Q: A tryptophan sits in a loop at the binding site of this target, a TIGR02450 family Trp-rich protein from Pseudomonadota.

The target sequence is MSTKINPKKLLLSKWTAVAPRNKEKHFIVTKLLLPENPPTPLEFIELEAVYSKRVHVLPWRALNDTAAWRPGWH

The starting nanobody is QLQLVESGGGLVQAGGSMRLSCAASGFAFIYYMGWHRQAPGKQRELVAKIEVGTITYDDSVKGRFTISRDNTKNTVYLQMNSLKVEDTAVYYCAARSFEGYKRVTYWGQGTQVTVSS

Predicted starting complex, target first:
């Protein structure tokens, strides 16, 4: 599995949950949660479910887990 | 709100095997699932975890225990082989997610594992 995701390019990216929960299958990254101390690397993002508009916070590196996430909407 | 339901504990002879299960229900995205244990008179300690796809084991269980996760069931398993009396403990399932912007750790109620000689 590649770990070559550039987190600065995640904004507005589309994602599919491999095992959807609560009818939430398709997501968009709506926010990069930039740390207050700029040298600190980006750690967290907001991921919004298209169906519910519910916003979830999670580590951006979680998107590298291909058992859980697939890039694009499928 | 996330809820964890553990199953699979009990009594087993040394050298035997046992499989623990922990199913997570609720609305949160889980980026950490793991097992901890607490023997009588001791502190709760990590046994095994899966955090953002990375598996880590305590040295005392490497080669004997295997953690795995079924994302379709949102369930984590602990396969315990070659059990020793010192593995006797209450085993707790743990999961981490966010509530808003706050990291939260959720714990199961624990399941007793007793290894007899």
């Amino acid at each position: 599995m590649s770990t070559k995701i550039n987190p600065k390019k995640l904004l507005l990216s589309k994602w599919t949950a491999v095992a959807p929960r609560n009818k939430e299958k398709h997501f968009i990254v709506t926010k990069l949660l930039l740390p207050e101390n700029p040298p600190t690397p980006l750690e967290f993002i907001e991921l919004e479910a298209v169906y519910s508009k519910r916003v979830h916070v999670l580590p951006w590196r979680a998107l590298n887990d291909t058992a859980a996430w697939r890039p694009g909407w499928h | 709100q996330l809820q964890l339901v553990e199953s699979g504990g009990g009594l087993v002879q040394a050298g035997g095997s046992m499989r623990l299960s922990c199913a997570a229900s609720g609305f949160a995205f889980i980026y950490y699932m793991g097992w901890h244990r607490q023997a009588p008179g001791k502190q709760r300690e990590l046994v095994a975890k899966i955090e953002v796809g990375t598996i880590t084991y305590d040295d005392s269980v490497k080669g004997r225990f295997t953690i795995s996760r079924d994302n379709t069931k949102n369930t984590v398993y602990l396969q315990m082989n070659s059990l020793k009396v010192e593995d006797t403990a209450v085993y707790y399932c743990a999961a981490r997610s966010f509530e808003g912007y706050k990291r939260v750790t959720y714990w199961g109620q624990g399941t007793q594992v007793t290894v007899s000689s």

With each chain numbered sequentially, how do they meet?

A: That tryptophan, target W69, lies against the binder's CDR1 loop. CDR2 reaches a helix, and CDR3 covers largely hydrophobic strand residues. All structures and binding outcomes here are computed, not measured.

Q: Binder Y101 touches target L33, E46 and V57, and hydrogen-bonds to E46. Does Y101F leave binding unchanged?

A: No, predicted binding goes down. The variant cannot be placed reliably, but the likely cost is the hydroxyl that bonds to target E46.

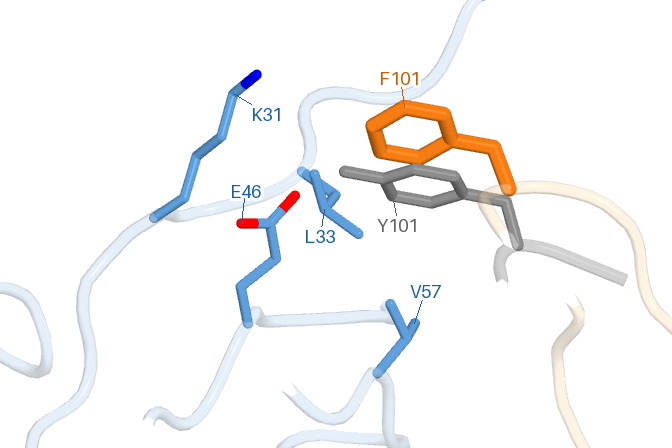
Y101F beside target K31, L33, E46 and V57, with the old side chain gray, the new one orange and target residues blue. The close-ups each come from a single predicted structure, whose polar contacts are dashed; the text goes by what most predictions agree on, which may be fewer bonds.

Q: Binder F98 rests on target F44, V57 and L58. Does F98W make the binder stickier?

A: No, it is predicted to be less sticky. No dependable pose emerges; the double ring may be too bulky for this patch.

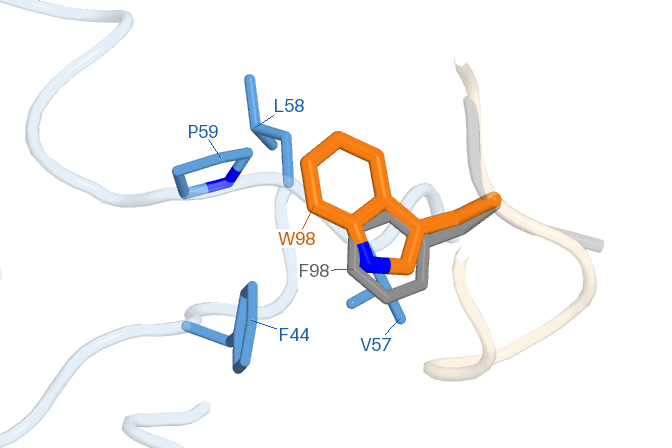
F98W overlaid on the earlier pose, with target F44, V57, L58 and P59.

Q: Binder Y31 lies against target P59. So if I introduce Y31E, does binding go down?

A: Yes, predicted binding drops. The variant's placement is uncertain, but a carboxylate is probably a poor substitute for a ring against proline.

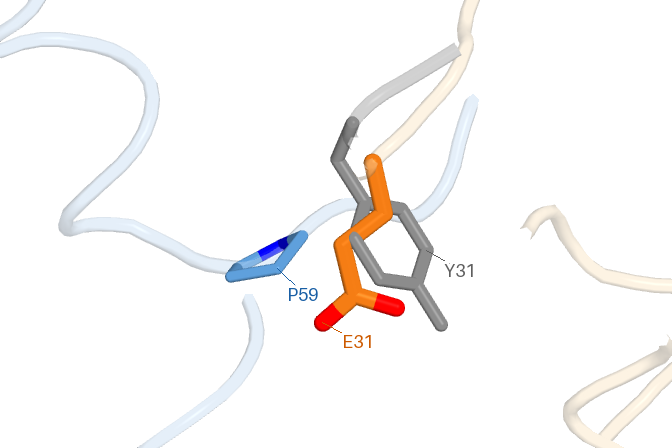
Y31E overlaid on the earlier pose, with target P59.

Q: Binder F29 touches target F27, H56 and W69. True or false: compared with the start, F29L changes binding very little.

A: False; predicted binding improves greatly, making this the current lead. Leucine keeps those partners and adds target L58. Binder Y31 also reaches L58, binder G26 makes a backbone hydrogen bond to target N22, and binder R69 forms a salt bridge with target D65. Binder T72 and F98 lose target A19 and L58, respectively. The smaller, branched side chain probably fits better among the target's rings, letting the binder resettle.

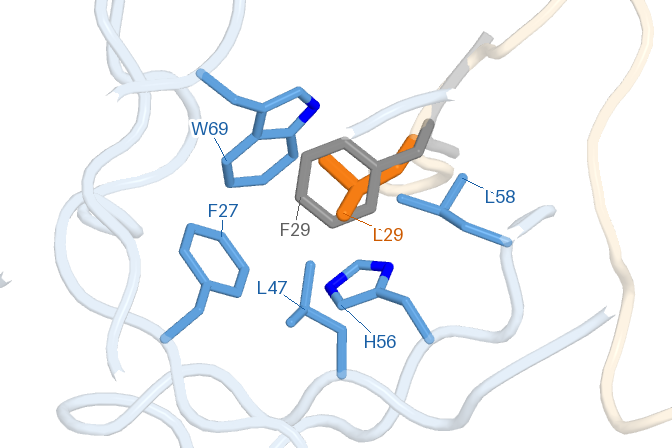
F29L among target F27, L47, H56, L58 and W69.

Q: Binder G26 now bonds through its backbone to target N22. Does G26N confer improved recognition?

A: No, modelled recognition worsens. Asparagine only grazes target R21, binder F27 leaves target N22 and R54, and binder R69 loses its salt bridge. The loop may need glycine's backbone freedom.

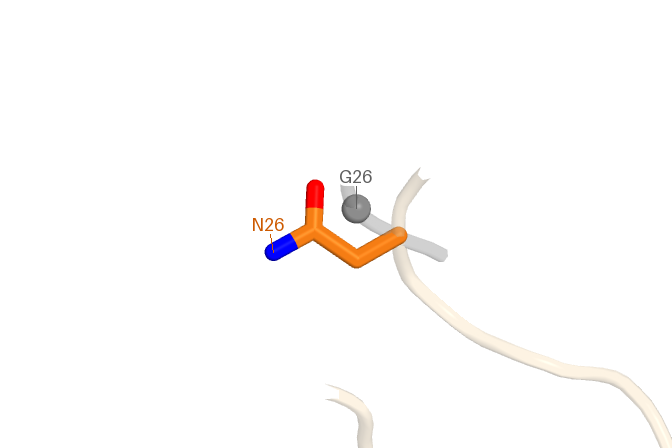
G26N, with no target residue near enough to draw.

Q: In the current lead, Y101 still touches target L33 and V57 and bonds to E46. Does Y101F leave binding unchanged here?

A: No, predicted binding falls sharply. Again there is no reliable pose, and the missing hydroxyl is the likely cause.

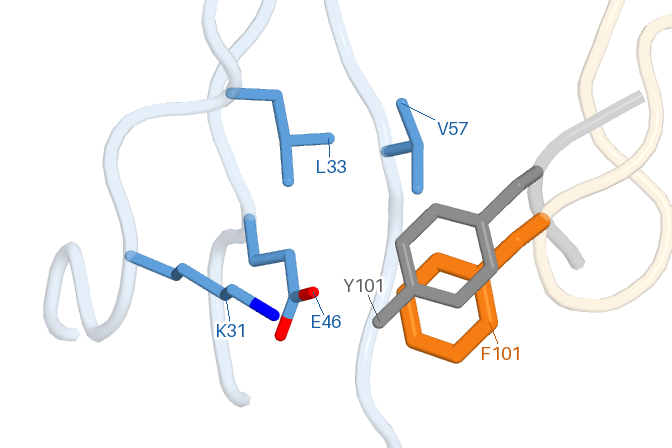
Y101F with target K31, L33, E46 and V57.

Q: Binder V52, in CDR2, contacts target P59, R61 and A62. Does V52N make the binder stickier?

A: Yes, it is predicted to be stickier, and F29L+V52N becomes the current lead. Asparagine gives up target P59, keeps R61 and A62, and hydrogen-bonds to the A62 backbone. Binder F98 regains target L58, while binder G26 and F27 lose contacts. The new bond plausibly outweighs those losses.

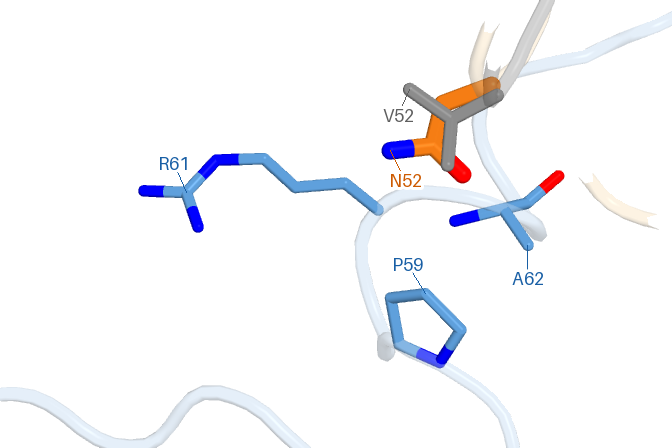
V52N with target P59, R61 and A62.

Q: So if I introduce N52F, replacing that asparagine beside target R61 and A62, does binding go down?

A: Yes, it drops in the prediction. The ring touches target P59, R61 and A62 but cannot make the hydrogen bond, which probably matters more than extra packing.

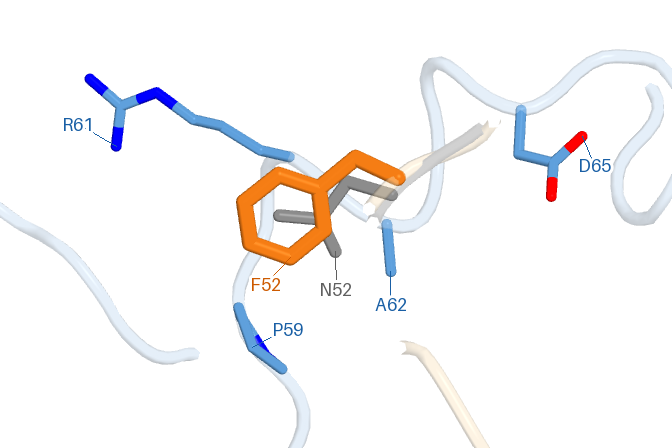
N52F with target P59, R61, A62 and D65.

Q: Binder F98 again covers target F44, V57 and L58. True or false: compared with the current lead, F98V changes binding very little.

A: True, as modelled, so F98 stays. Valine keeps those partners and adds target P59, with small contact shifts elsewhere. This hydrophobic patch apparently does not require a ring.

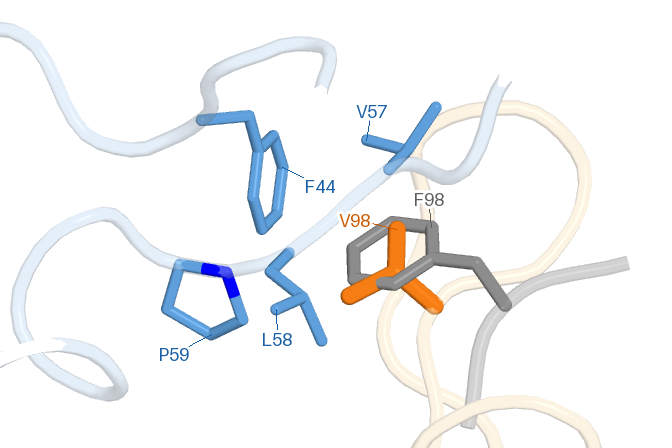
F98V with target F44, V57, L58 and P59.

Q: Binder L29 now sits against target H56, L58 and W69. Does reverting it, L29F, improve recognition?

A: No, predicted recognition worsens. Phenylalanine picks up target F27 but loses L58. Binder Y31 also leaves L58, and the salt bridge to target D65 disappears, again suggesting that leucine seats the binder better.

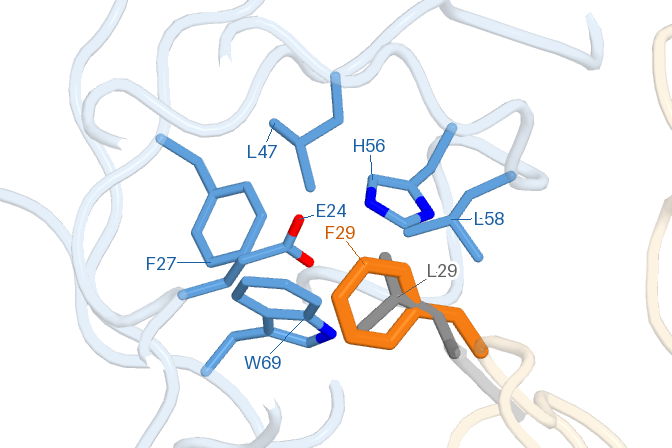
L29F among target E24, F27, L47, H56, L58 and W69.

Q: Binder N52 touches target R61 and bonds to A62. Does N52I leave binding unchanged?

A: No, computed binding goes down steeply. Isoleucine touches target P59, R61 and A62, and binder G26 and F27 recover their contacts. Losing the bond to A62 probably hurts, though the contacts do not explain why isoleucine costs more than phenylalanine.

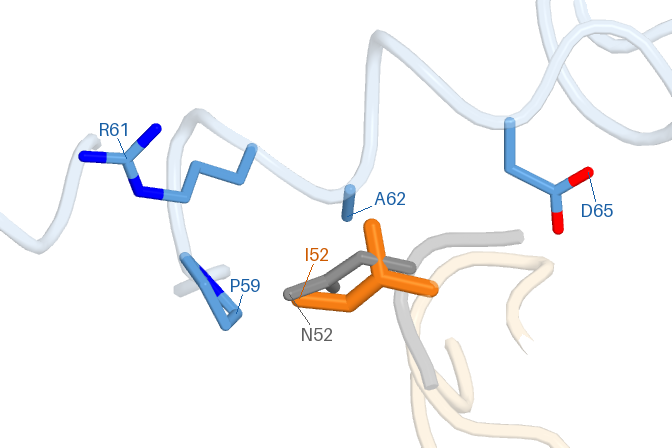
N52I with target P59, R61, A62 and D65.

Q: Binder M33, in CDR1, has no lasting contact with the target. Does M33R make the binder stickier?

A: Yes, stickier in the prediction, so the current lead becomes F29L+M33R+V52N. Arginine makes no lasting contact either, but binder G26 regains its bond to target N22, and binder F27 returns to target N22 and R54. The effect may be indirect, through the loop's position.

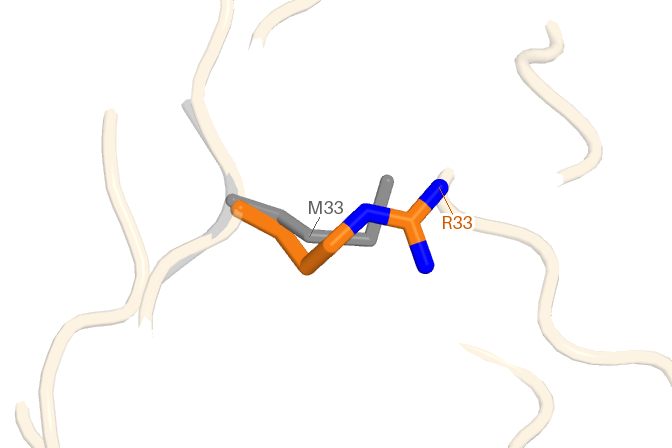
M33R, with no target residue close enough to show.

Q: Binder Y31 leans on target L58 and P59. So if I introduce Y31D, does binding go down?

A: Yes, it is expected to drop. Aspartate keeps only target P59. As with glutamate, a negative charge seems ill suited to this nonpolar surface.

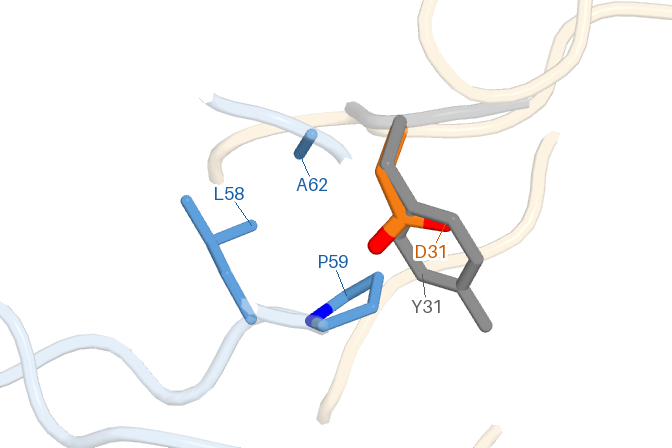
Y31D with target L58, P59 and A62.

Q: True or false: Y31W, at that same spot against target L58 and P59, changes binding very little.

A: True, predicted binding is about the same, and Y31 stays. Tryptophan keeps both partners, although binder L29 loses target F27 and L58. Either aromatic side chain seems able to cover this surface.

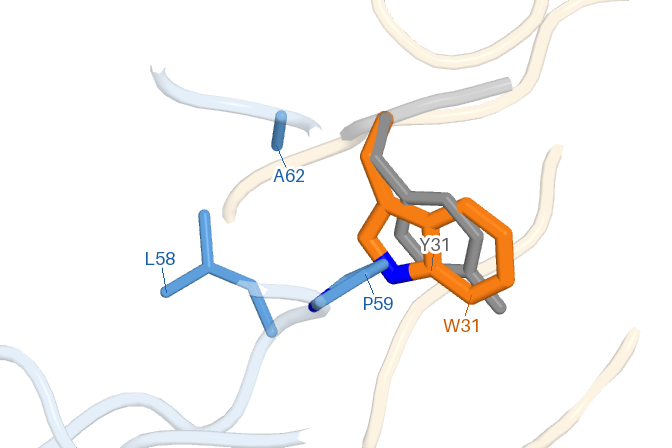
Y31W with target L58, P59 and A62.

Q: The current lead's F98 touches target F44, V57 and L58. Does F98W confer improved recognition in this setting?

A: No, modelled recognition worsens greatly. Tryptophan keeps target F44 and V57 but loses L58. Since valine is tolerated, excess bulk is the likely problem.

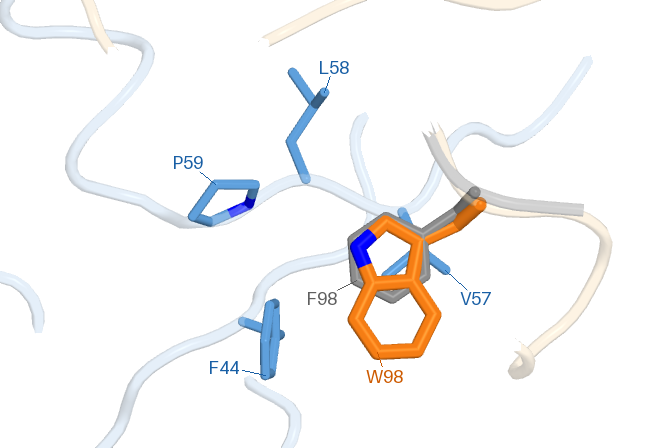
F98W with target F44, V57, L58 and P59.

Q: Binder G53, in CDR2, only brushes target D65. Does G53L leave binding unchanged?

A: No, predicted binding goes far down. Leucine reaches target S2, N64 and D65, while binder R33 comes close to the likewise positive target R21. Crowding a polar spot with a greasy side chain may hurt, as may that repulsion.

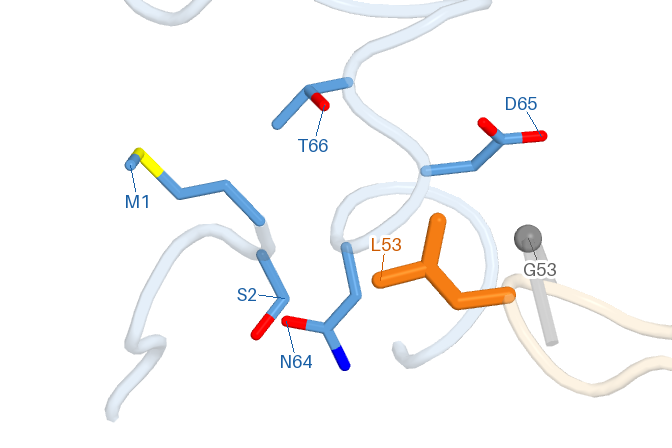
G53L with target M1, S2, N64, D65 and T66.

Q: Does G53K, replacing that same glycine beside target D65, make the binder stickier?

A: No, it is computed to be less sticky. Lysine touches target D65 without forming a salt bridge. Together with leucine, this suggests that the position needs glycine's small size or flexibility.

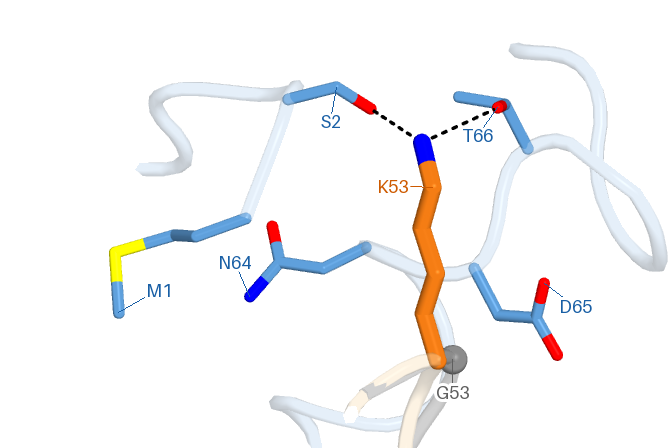
G53K with target M1, S2, N64, D65 and T66.

Q: Which variant comes out best overall?

A: F29L+M33R+V52N, which has a confidently modelled interface and is predicted to bind far better than the start.

Its sequence is QLQLVESGGGLVQAGGSMRLSCAASGFALIYYRGWHRQAPGKQRELVAKIENGTITYDDSVKGRFTISRDNTKNTVYLQMNSLKVEDTAVYYCAARSFEGYKRVTYWGQGTQVTVSS

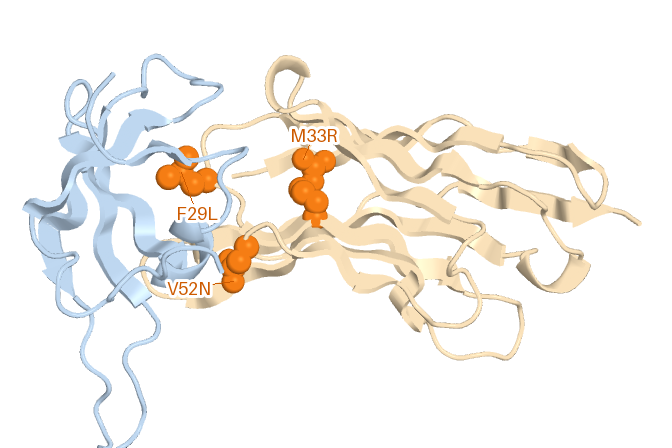
The whole final complex, with the target pale blue, the binder pale orange and the side chains of F29L+M33R+V52N as orange spheres.

Q: What does this target want from a binder?

A: The predictions favor hydrophobic side chains of the right size: leucine at binder position 29 against target F27, H56, L58 and W69; an aromatic at 31 over target L58 and P59; and phenylalanine or valine at 98 on target F44, V57 and L58.

They also favor hydrogen bonds from binder Y101 to target E46 and from binder N52 to the backbone of target A62. Arginine at binder position 33 seems to help indirectly, while framework R69, N71 and N74 meet target D65, A67 and R21, respectively.

On the binder, they favor keeping glycine at 26 and 53, and avoiding phenylalanine at 29 or 101, acidic residues at 31, hydrophobic residues at 52 and tryptophan at 98.